The target was a tail terminator protein from Butyricicoccus. The site was a patch of beta strands bordered by loops, with a mix of aromatic, aliphatic and charged side chains, and the binder was a 122-residue nanobody.

Target sequence: MTTQKDIMDALNDLTAQCFPGRTTYRDAWPEQFTRPSLFLVAEPREEIGGNRYTVELKQVFGVQINDAVDDHYEADTDRLSEETDRLMEELSLGVLPVGDRALHIDKLASERVEAASVIKVTLHWFDDRPQRKTEQPPAAKGLDIVTQVRNNGGGTA

Starting nanobody: QVQLQESGGGLVQAGGSLRLSCAASGRTSSIEAMGWFRQAPGKEREFVAAVLVYFDATYNADSVKGRFTISRDNAKNTVSLQMNSLKPEDTAVYYCAAKTPSKRGGPTFNYWGQGTQVTVSS

The two are predicted to dock like this:
């Protein structure tokens, strides 16, 4: 079962490629905060469907891009736009690679706020329910098969 | 400038519940997070819980997980702390805090309320 940590690790790897050396806060609320930096955020995971053997999952993950701010606590608009576009381009491929999987991106959105950009990534995937002793039929595994078979939540139920 | 006002403190028996509220006023559009801290006599102030403004995400200290729930009402610029299964060890002054943008590094929360007393009797 793909864990929140697995996804956060993948997101962290992506943001580290986009922003080499940038201070990143992810797992706990930091006592100290600096700029420039990144917040990586996980919203609550939702189980939105499934059967005896398979669970359909949805979870929003976020990146807050915190850039340097001026005397009015505003970031440089052009620099923040470039930083936002850099990460959005990587995510626009429609999947996030997580370990040996690629998780489908249902929605990708960005919003400019007063001193940062907020990027939200809605992930949608299927996982196997835990089994103790009964073997299940093998699920089809693979980037294209998983995303096509499982991502139509209303159509395949 | 942001001003924070706590309410809802008081005396309660162990096992009971209280709900704290914190109302923010002033330049509330700049608030990125709100949270609760507490300080017992003779101890350092400790983190209790936080909620983010831009995300549906909360953080809780391990000592209160499963017992305390932080929530936010965006329309009223308020944050609440529902405290259940209270223990004598939860006795402290509880402070509301807010995070806004800052030019340089420093403490994450940069605005503080005056505090409200919570006392849990045996």
């Amino acid at each position: 079962m793909t864990t929140q940590k697995d996804i956060m690790d993948a997101l962290n790897d992506l943001t580290a490629q986009c922003f080499p050396g940038r201070t990143t806060y992810r797992d706990a609320w930091p006592e100290q905060f600096t700029r420039p930096s990144l917040f990586l955020v996980a919203e609550p995971r939702e189980e939105i469907g499934g059967n005896r053997y398979t669970v359909e999952l949805k979870q929003v993950f976020g990146v807050q891009i915190n850039d340097a701010v001026d005397d009015h606590y505003e970031a440089d608009t052009d620099r923040l736009s470039e930083e936002t576009d850099r990460l959005m381009e990587e995510l626009s491929l429609g999947v996030l690679p997580v370990g040996d999987r690629a998780l489908h991106i249902d929605k990708l959105a960005s919003e400019r706020v007063e001193a940062a950009s907020v990027i939200k990534v809605t992930l949608h995937w299927f996982d196997d329910r835990p089994q103790r002793k009964t073997e299940q039929p093998p699920a089809a595994k693979g980037l294209d098969i998983v995303t096509q078979v499982r991502n139509n939540g209303g159509g395949t139920a | 400038q942001v001003q924070l006002q706590e309410s809802g403190g008081g005396l309660v028996q162990a096992g009971g519940s209280l709900r704290l509220s914190c109302a923010a006023s002033g330049r509330t559009s700049s608030i990125e997070a709100m949270g609760w801290f507490r300080q017992a006599p003779g101890k350092e102030r400790e983190f209790v819980a936080a909620v983010l403004v831009y995300f549906d995400a909360t953080y809780n200290a391990d000592s209160v997980k499963g017992r305390f729930t932080i929530s936010r009402d965006n329309a009223k610029n308020t944050v609440s702390l529902q405290m259940n299964s209270l223990k004598p060890e939860d006795t402290a002054v509880y402070y509301c805090a807010a995070k806004t943008p800052s030019k340089r590094g420093g403490p994450t929360f940069n605005y503080w309320g005056q505090g409200t007393q919570v006392t849990v009797s045996s």

All structures and binding outcomes here were predicted by computer, not measured. Residues are numbered sequentially along each chain, without an antibody numbering scheme.

At the start, nanobody residues from all three CDRs and the framework gathered around target W29. CDR2 lay against the strands, while CDR3 followed the loops near target F33 and Y73. A script made each new design by mutating the incumbent, the best design so far.

## Design 1: L52I and A57P

L52I and A57P both altered CDR2, where L52 rested on target W29 and V41, and A57 grazed target V41 and A42. Predicted affinity decreased sharply, and the starting design remained the incumbent. No reliable binding pose emerged. A beta-branched isoleucine or a rigid proline may have distorted the loop, but their effects could not be separated.

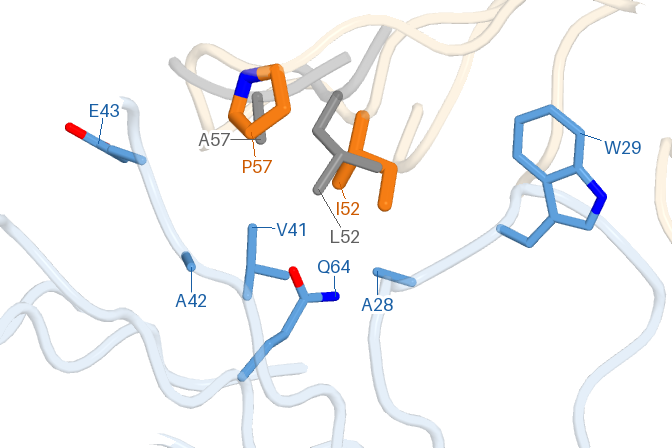
L52I and A57P near target W29, V41 and A42, with old side chains in gray, new ones in orange and target residues in blue. Each close-up shows one of several predicted models, with close polar atoms joined by dashes; the text counts only contacts that most of the models share.

## Design 2: F55Y and S102R

F55Y added a hydroxyl to a CDR2 ring lying across target V41, G62, Q64, V118 and K120. In CDR3, S102R replaced a serine that had a backbone hydrogen bond with target R35. The pair was predicted to destabilize the complex and was dropped.

Y55 kept the ring's contacts and added a hydrogen bond to the backbone of target Q64, while R102 lost the serine's bond. Placing one arginine near another may have been unfavorable.

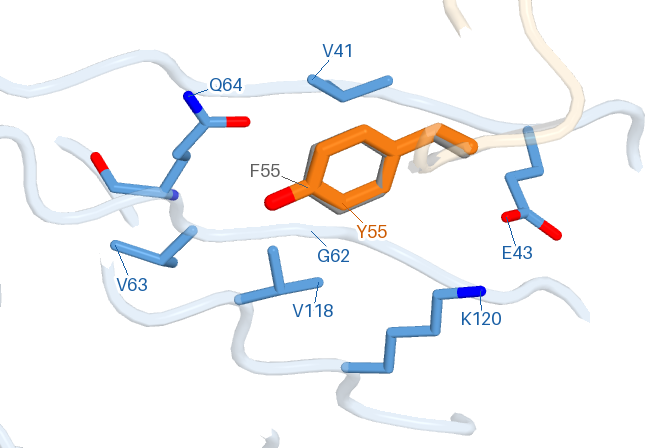
F55Y among target V41, G62, Q64, V118 and K120.

## Design 3: R27K and A33K

R27K and A33K put lysines into CDR1, where R27 formed a salt bridge with target E114 and A33 sat against target W29. The result was a large decrease in predicted affinity, and neither was kept.

K27 found no stable partner. K33 still touched target W29, but nanobody K99 lost contact with that ring and with target F39. A long, charged side chain may have crowded a space suited to alanine, although the missing salt bridge could also have mattered.

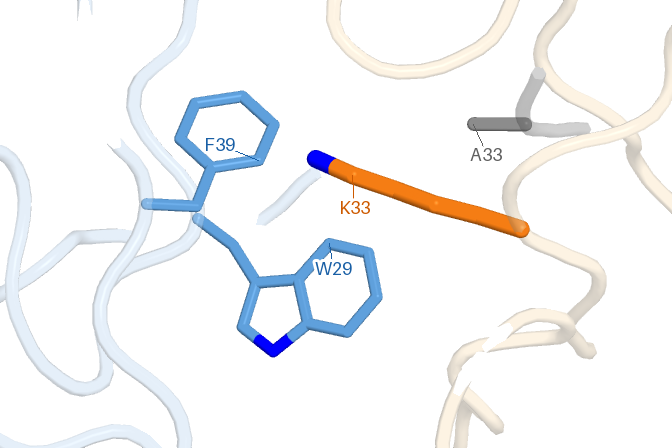
A33K beside target W29 and F39.

## Design 4: Y54A and P101I

Y54A removed a CDR2 ring that touched target Q64, V113 and V118, and P101I replaced a CDR3 proline resting on target A115. Predicted affinity decreased, so the incumbent stood.

A54 retained only target V118 and a backbone hydrogen bond with target K120. I101 reached target V69, Y73 and E114, but this packing apparently could not offset losing the ring, the proline's rigidity, or both.

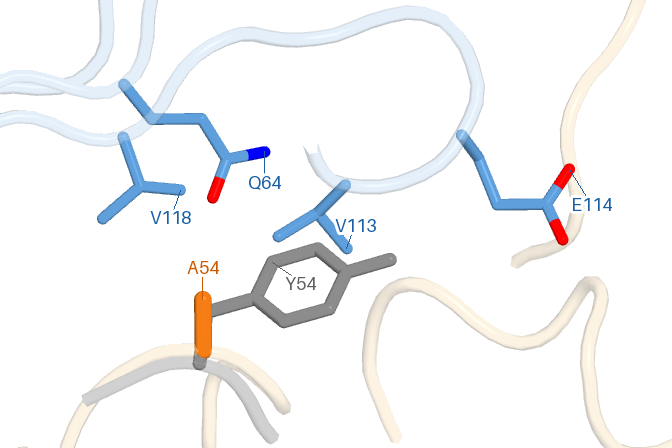
Y54A near target Q64, V113 and V118.

## Design 5: E32S and F55T

E32S removed the CDR1 glutamate that paired with target R35, while F55T replaced the ring spanning the target's strands. Together they were predicted to destabilize the complex severely and were discarded. The nanobody could not be placed with confidence, leaving no contacts to interpret. Plausibly, threonine was too small to cover the surface beneath the phenylalanine.

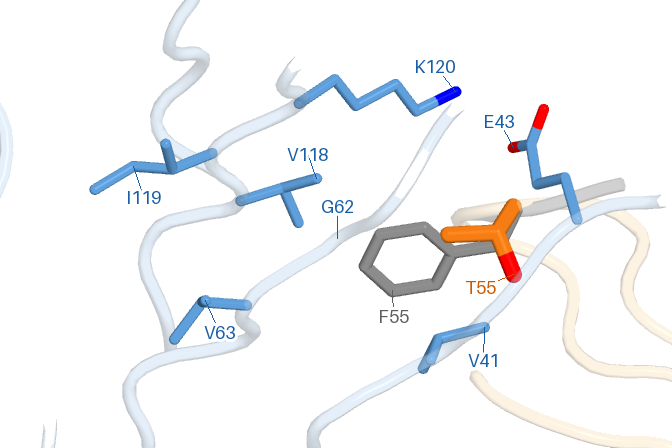
F55T near target V41, G62, V118 and K120, with the variant laid onto the earlier design's pose.

## Design 6: E32V and G105N

E32V exchanged the partner of target R35 for a hydrophobic residue. G105N gave a side chain to a CDR3 glycine that brushed target F33 and T34. Predicted affinity fell steeply, and the incumbent stayed. With no dependable pose, it was unclear which mutation did the damage.

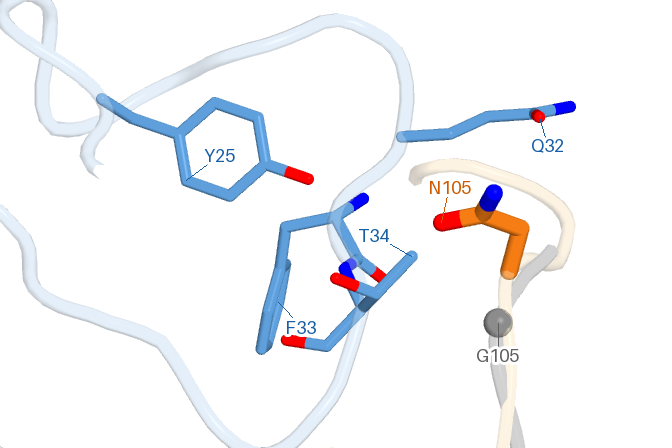
G105N near target Q32, F33 and T34.

## Design 7: E32T and L52F

E32T put threonine in place of the glutamate bridging to target R35, and L52F enlarged the leucine against target W29 and V41. A large predicted destabilization ruled this design out. The pose was again uncertain. Both substitutions at position 52 had accompanied this result, suggesting a preference for leucine's shape, though neither was tested alone.

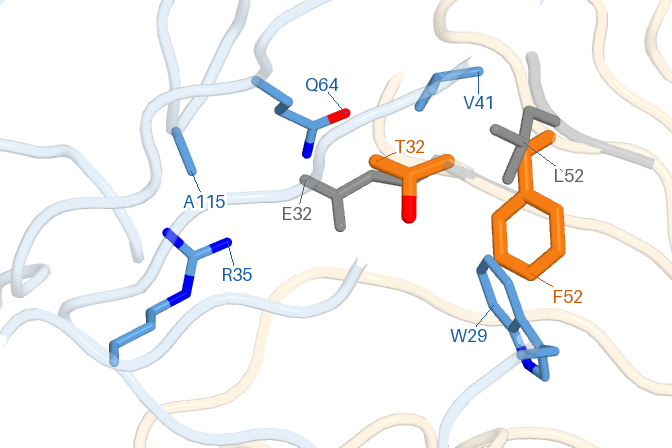
L52F and E32T near target W29, R35 and V41, with the variant laid onto the earlier design's pose.

## Design 8: K99L and R104D

K99L and R104D made CDR3 less positive. K99 lay against target W29, F33 and F39, close to the positive charge of target R35, while R104 only skimmed target F33. Predicted affinity increased, and both mutations entered the new incumbent.

L99 made just glancing contact with target F33, and D104 had no steady partner. Elsewhere, nanobody L52 gained target F39 and nanobody T108 hydrogen-bonded to target W29, while some other contacts disappeared. Reduced repulsion near target R35 seemed a likelier explanation than direct packing, but neither mutation could be credited alone.

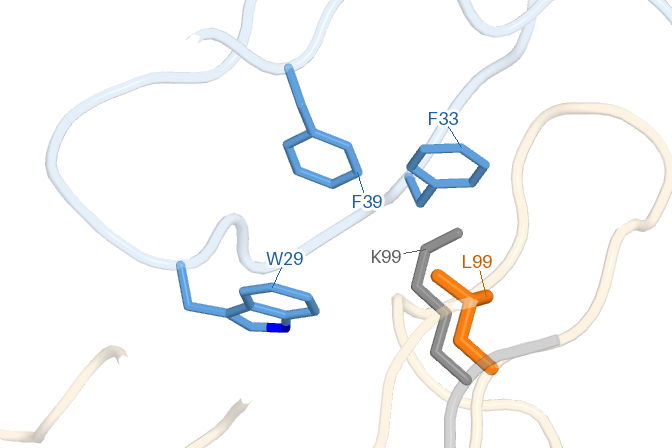
K99L beside target W29, F33 and F39.

## Design 9: Y59H and T108R

Y59H changed a CDR2 tyrosine lying along target D27, A28 and W29. T108R replaced the CDR3 threonine nestled against the target loop from W29 to F33. These mutations were predicted to destabilize the complex greatly and were not retained.

H59 touched only target W29, and R108 engaged only target Q32. The salt bridge from nanobody E32 to target R35 also vanished. Arginine was probably too long for the threonine's niche, while histidine covered less of the loop than tyrosine.

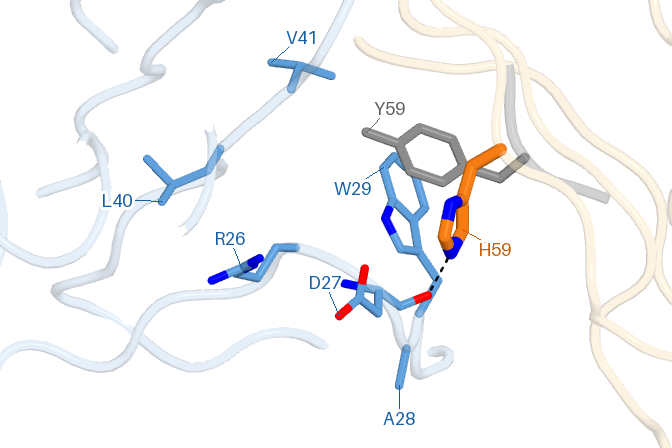
Y59H near target D27, A28 and W29.

## Design 10: S29Y and Y59I

S29Y enlarged a CDR1 serine at the edge of target E114, and Y59I removed the ring along target D27, A28 and W29. Predicted affinity decreased, leaving the incumbent in place.

Nanobody Y29 settled against target E114, but I59 kept only target W29. Reduced coverage of that loop may have outweighed the new CDR1 contact.

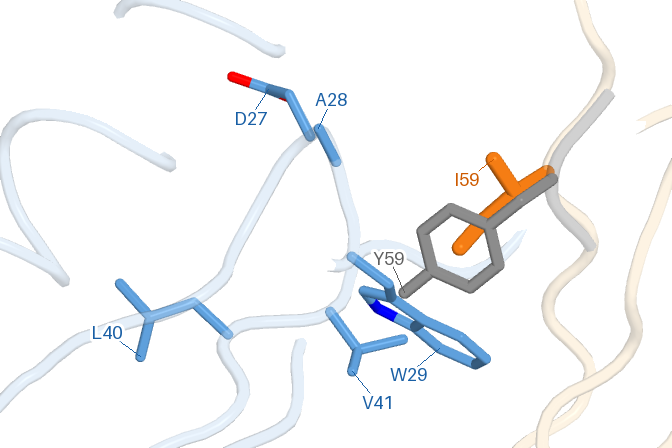
Y59I beside target D27, A28 and W29.

## Design 11: Y59T and P107N

Y59T shortened the same tyrosine, while P107N replaced a CDR3 proline in light contact with target E31 and F33. The decrease in predicted affinity was large, and the pair was rejected.

N107 formed hydrogen bonds with target F33 and R35. However, nanobody G106 lost its backbone bond to target F33, nanobody T108 left target W29, and T59 no longer reached target D27 or A28. The new bonds seemingly came at the expense of the existing fit.

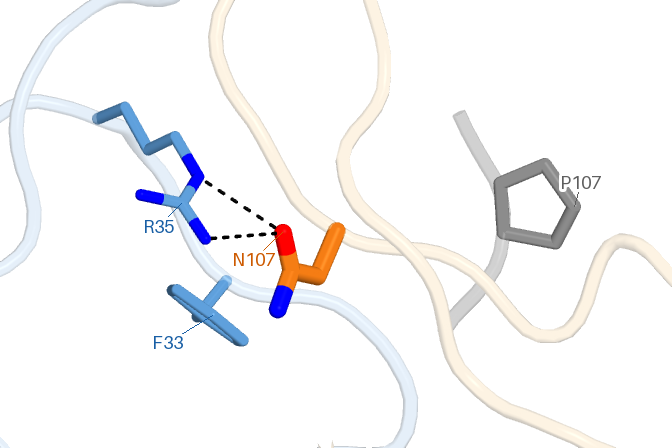
P107N near target F33 and R35, with the old binder laid onto the new pose.

## Design 12: A57Y and F109W

A57Y and F109W added aromatic bulk. A57 in CDR2 had scarcely met target V41 and A42, whereas F109 in CDR3 pressed on target W29. The combination was predicted to destabilize the complex and was set aside.

Y57 reached target R26, W29 and V41, and W109 shifted to target P30 and E31. Meanwhile, nanobody A33 and A50 both lost target W29, suggesting that the larger rings disturbed the pocket around it.

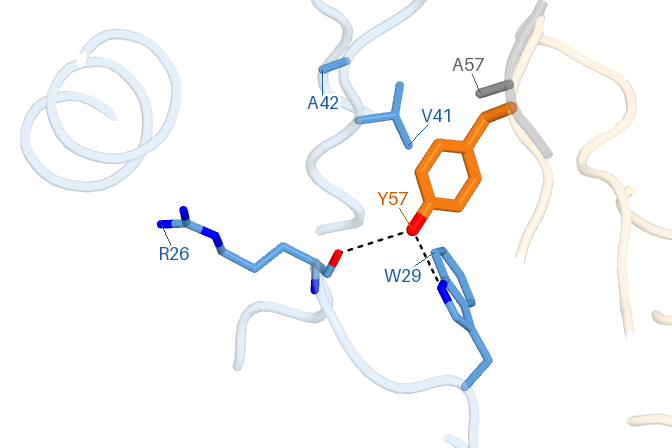
A57Y among target R26, W29, V41 and A42.

## Design 13: S30G and P101G

S30G and P101G introduced glycines where S30 in CDR1 grazed target E114 and P101 in CDR3 leaned on target A115. Predicted affinity went down, and neither was carried forward.

G30 stayed peripheral, and G101 made only faint contacts. Although nearby CDR3 residues gained contact with target F33, the loss of proline's packing and the extra flexibility may have cost more.

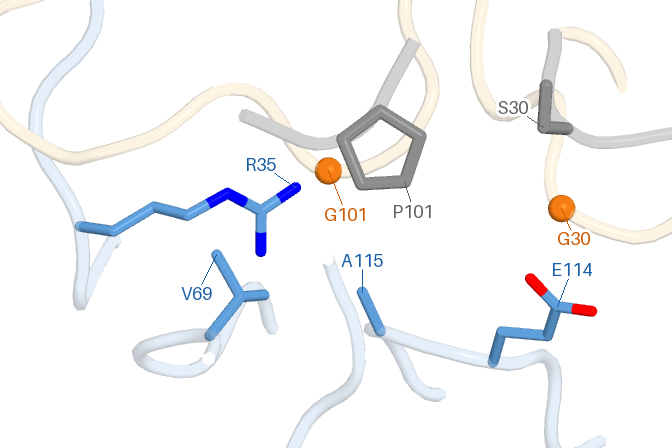
P101G and S30G near target R35, V69, E114 and A115.

## Design 14: E32M and F55W

E32M replaced the acidic partner of target R35 with a flexible, nonpolar side chain, and F55W enlarged the ring on the target's strands. Predicted affinity was essentially unchanged, so the incumbent was kept.

M32 leaned on target F33. W55 preserved the phenylalanine's contacts, added target E43 and V63, and hydrogen-bonded to target Q64. The salt bridge therefore appeared dispensable in this combination. Either both mutations were tolerated, or a gain from one masked a loss from the other.

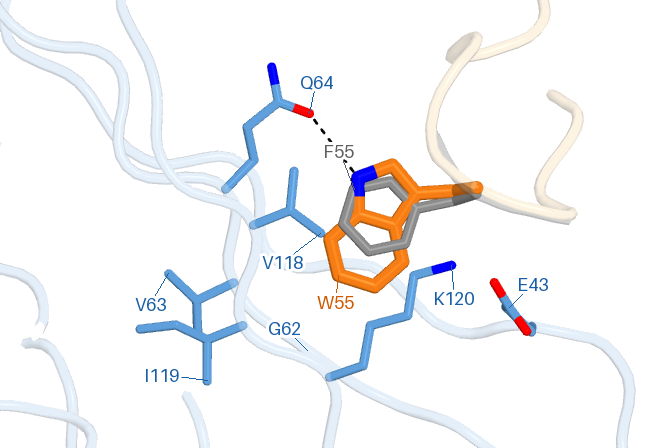
F55W among target E43, G62, V63, Q64, V118 and K120.

## Design 15: K103P and G105D

K103P and G105D both altered CDR3. K103 lay against target D70, D71 and Y73, forming a salt bridge with D71, while G105 lightly touched target F33 and T34. The pair was predicted to stabilize the complex, and this design became the incumbent.

P103 gave up the salt bridge and rested on target V69, D70 and Y73. D105 hydrogen-bonded to target T34, and nanobody L99 now fitted against target F33 and F39. Proline may have stiffened the loop while aspartate anchored it, though their contributions were not isolated.

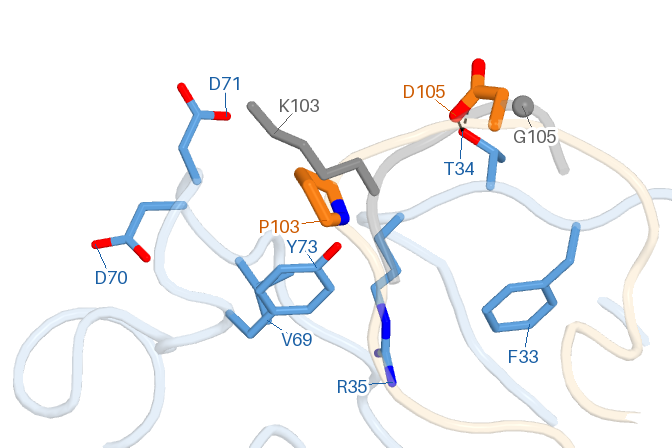
K103P and G105D near target F33, T34, V69, D70, D71 and Y73.

## The final design

Design 15 was the best overall. It carried K99L, K103P, R104D and G105D, all in CDR3, and its predicted affinity was far higher than at the start, with a confidently modelled interface.

Final nanobody: QVQLQESGGGLVQAGGSLRLSCAASGRTSSIEAMGWFRQAPGKEREFVAAVLVYFDATYNADSVKGRFTISRDNAKNTVSLQMNSLKPEDTAVYYCAALTPSPDDGPTFNYWGQGTQVTVSS

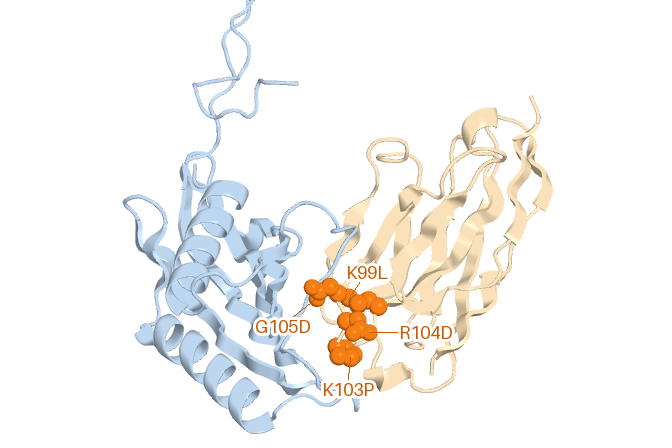
The whole final complex, with the target in pale blue, the nanobody in pale orange and the side chains that differ from the start as orange spheres.

## What this target wants

The predictions favored a close-fitting pocket around target W29, built from the nanobody's small A33 and A50, aliphatic L52, aromatic F47, Y59 and F109, and compact, hydrogen-bonding T108. Over the strands they favored aromatics at nanobody positions 54 and 55. In CDR1, the best design kept R27 paired with target E114 and E32 with target R35, although methionine at 32 was tolerated alongside F55W.

They also favored a less positive CDR3: leucine at 99 against target F33 and F39, prolines at 101 and 103 near target V69, and aspartates at 104 and 105, the latter bonding to target T34. Nanobody G106 supplied a backbone hydrogen bond to target F33.

The changes to avoid, by these predictions, were adding bulk around target W29, shrinking the CDR2 aromatics, replacing nanobody L52 or P101, and placing positive charge near target R35. Because mutations always came in pairs, each single-position preference remained an inference.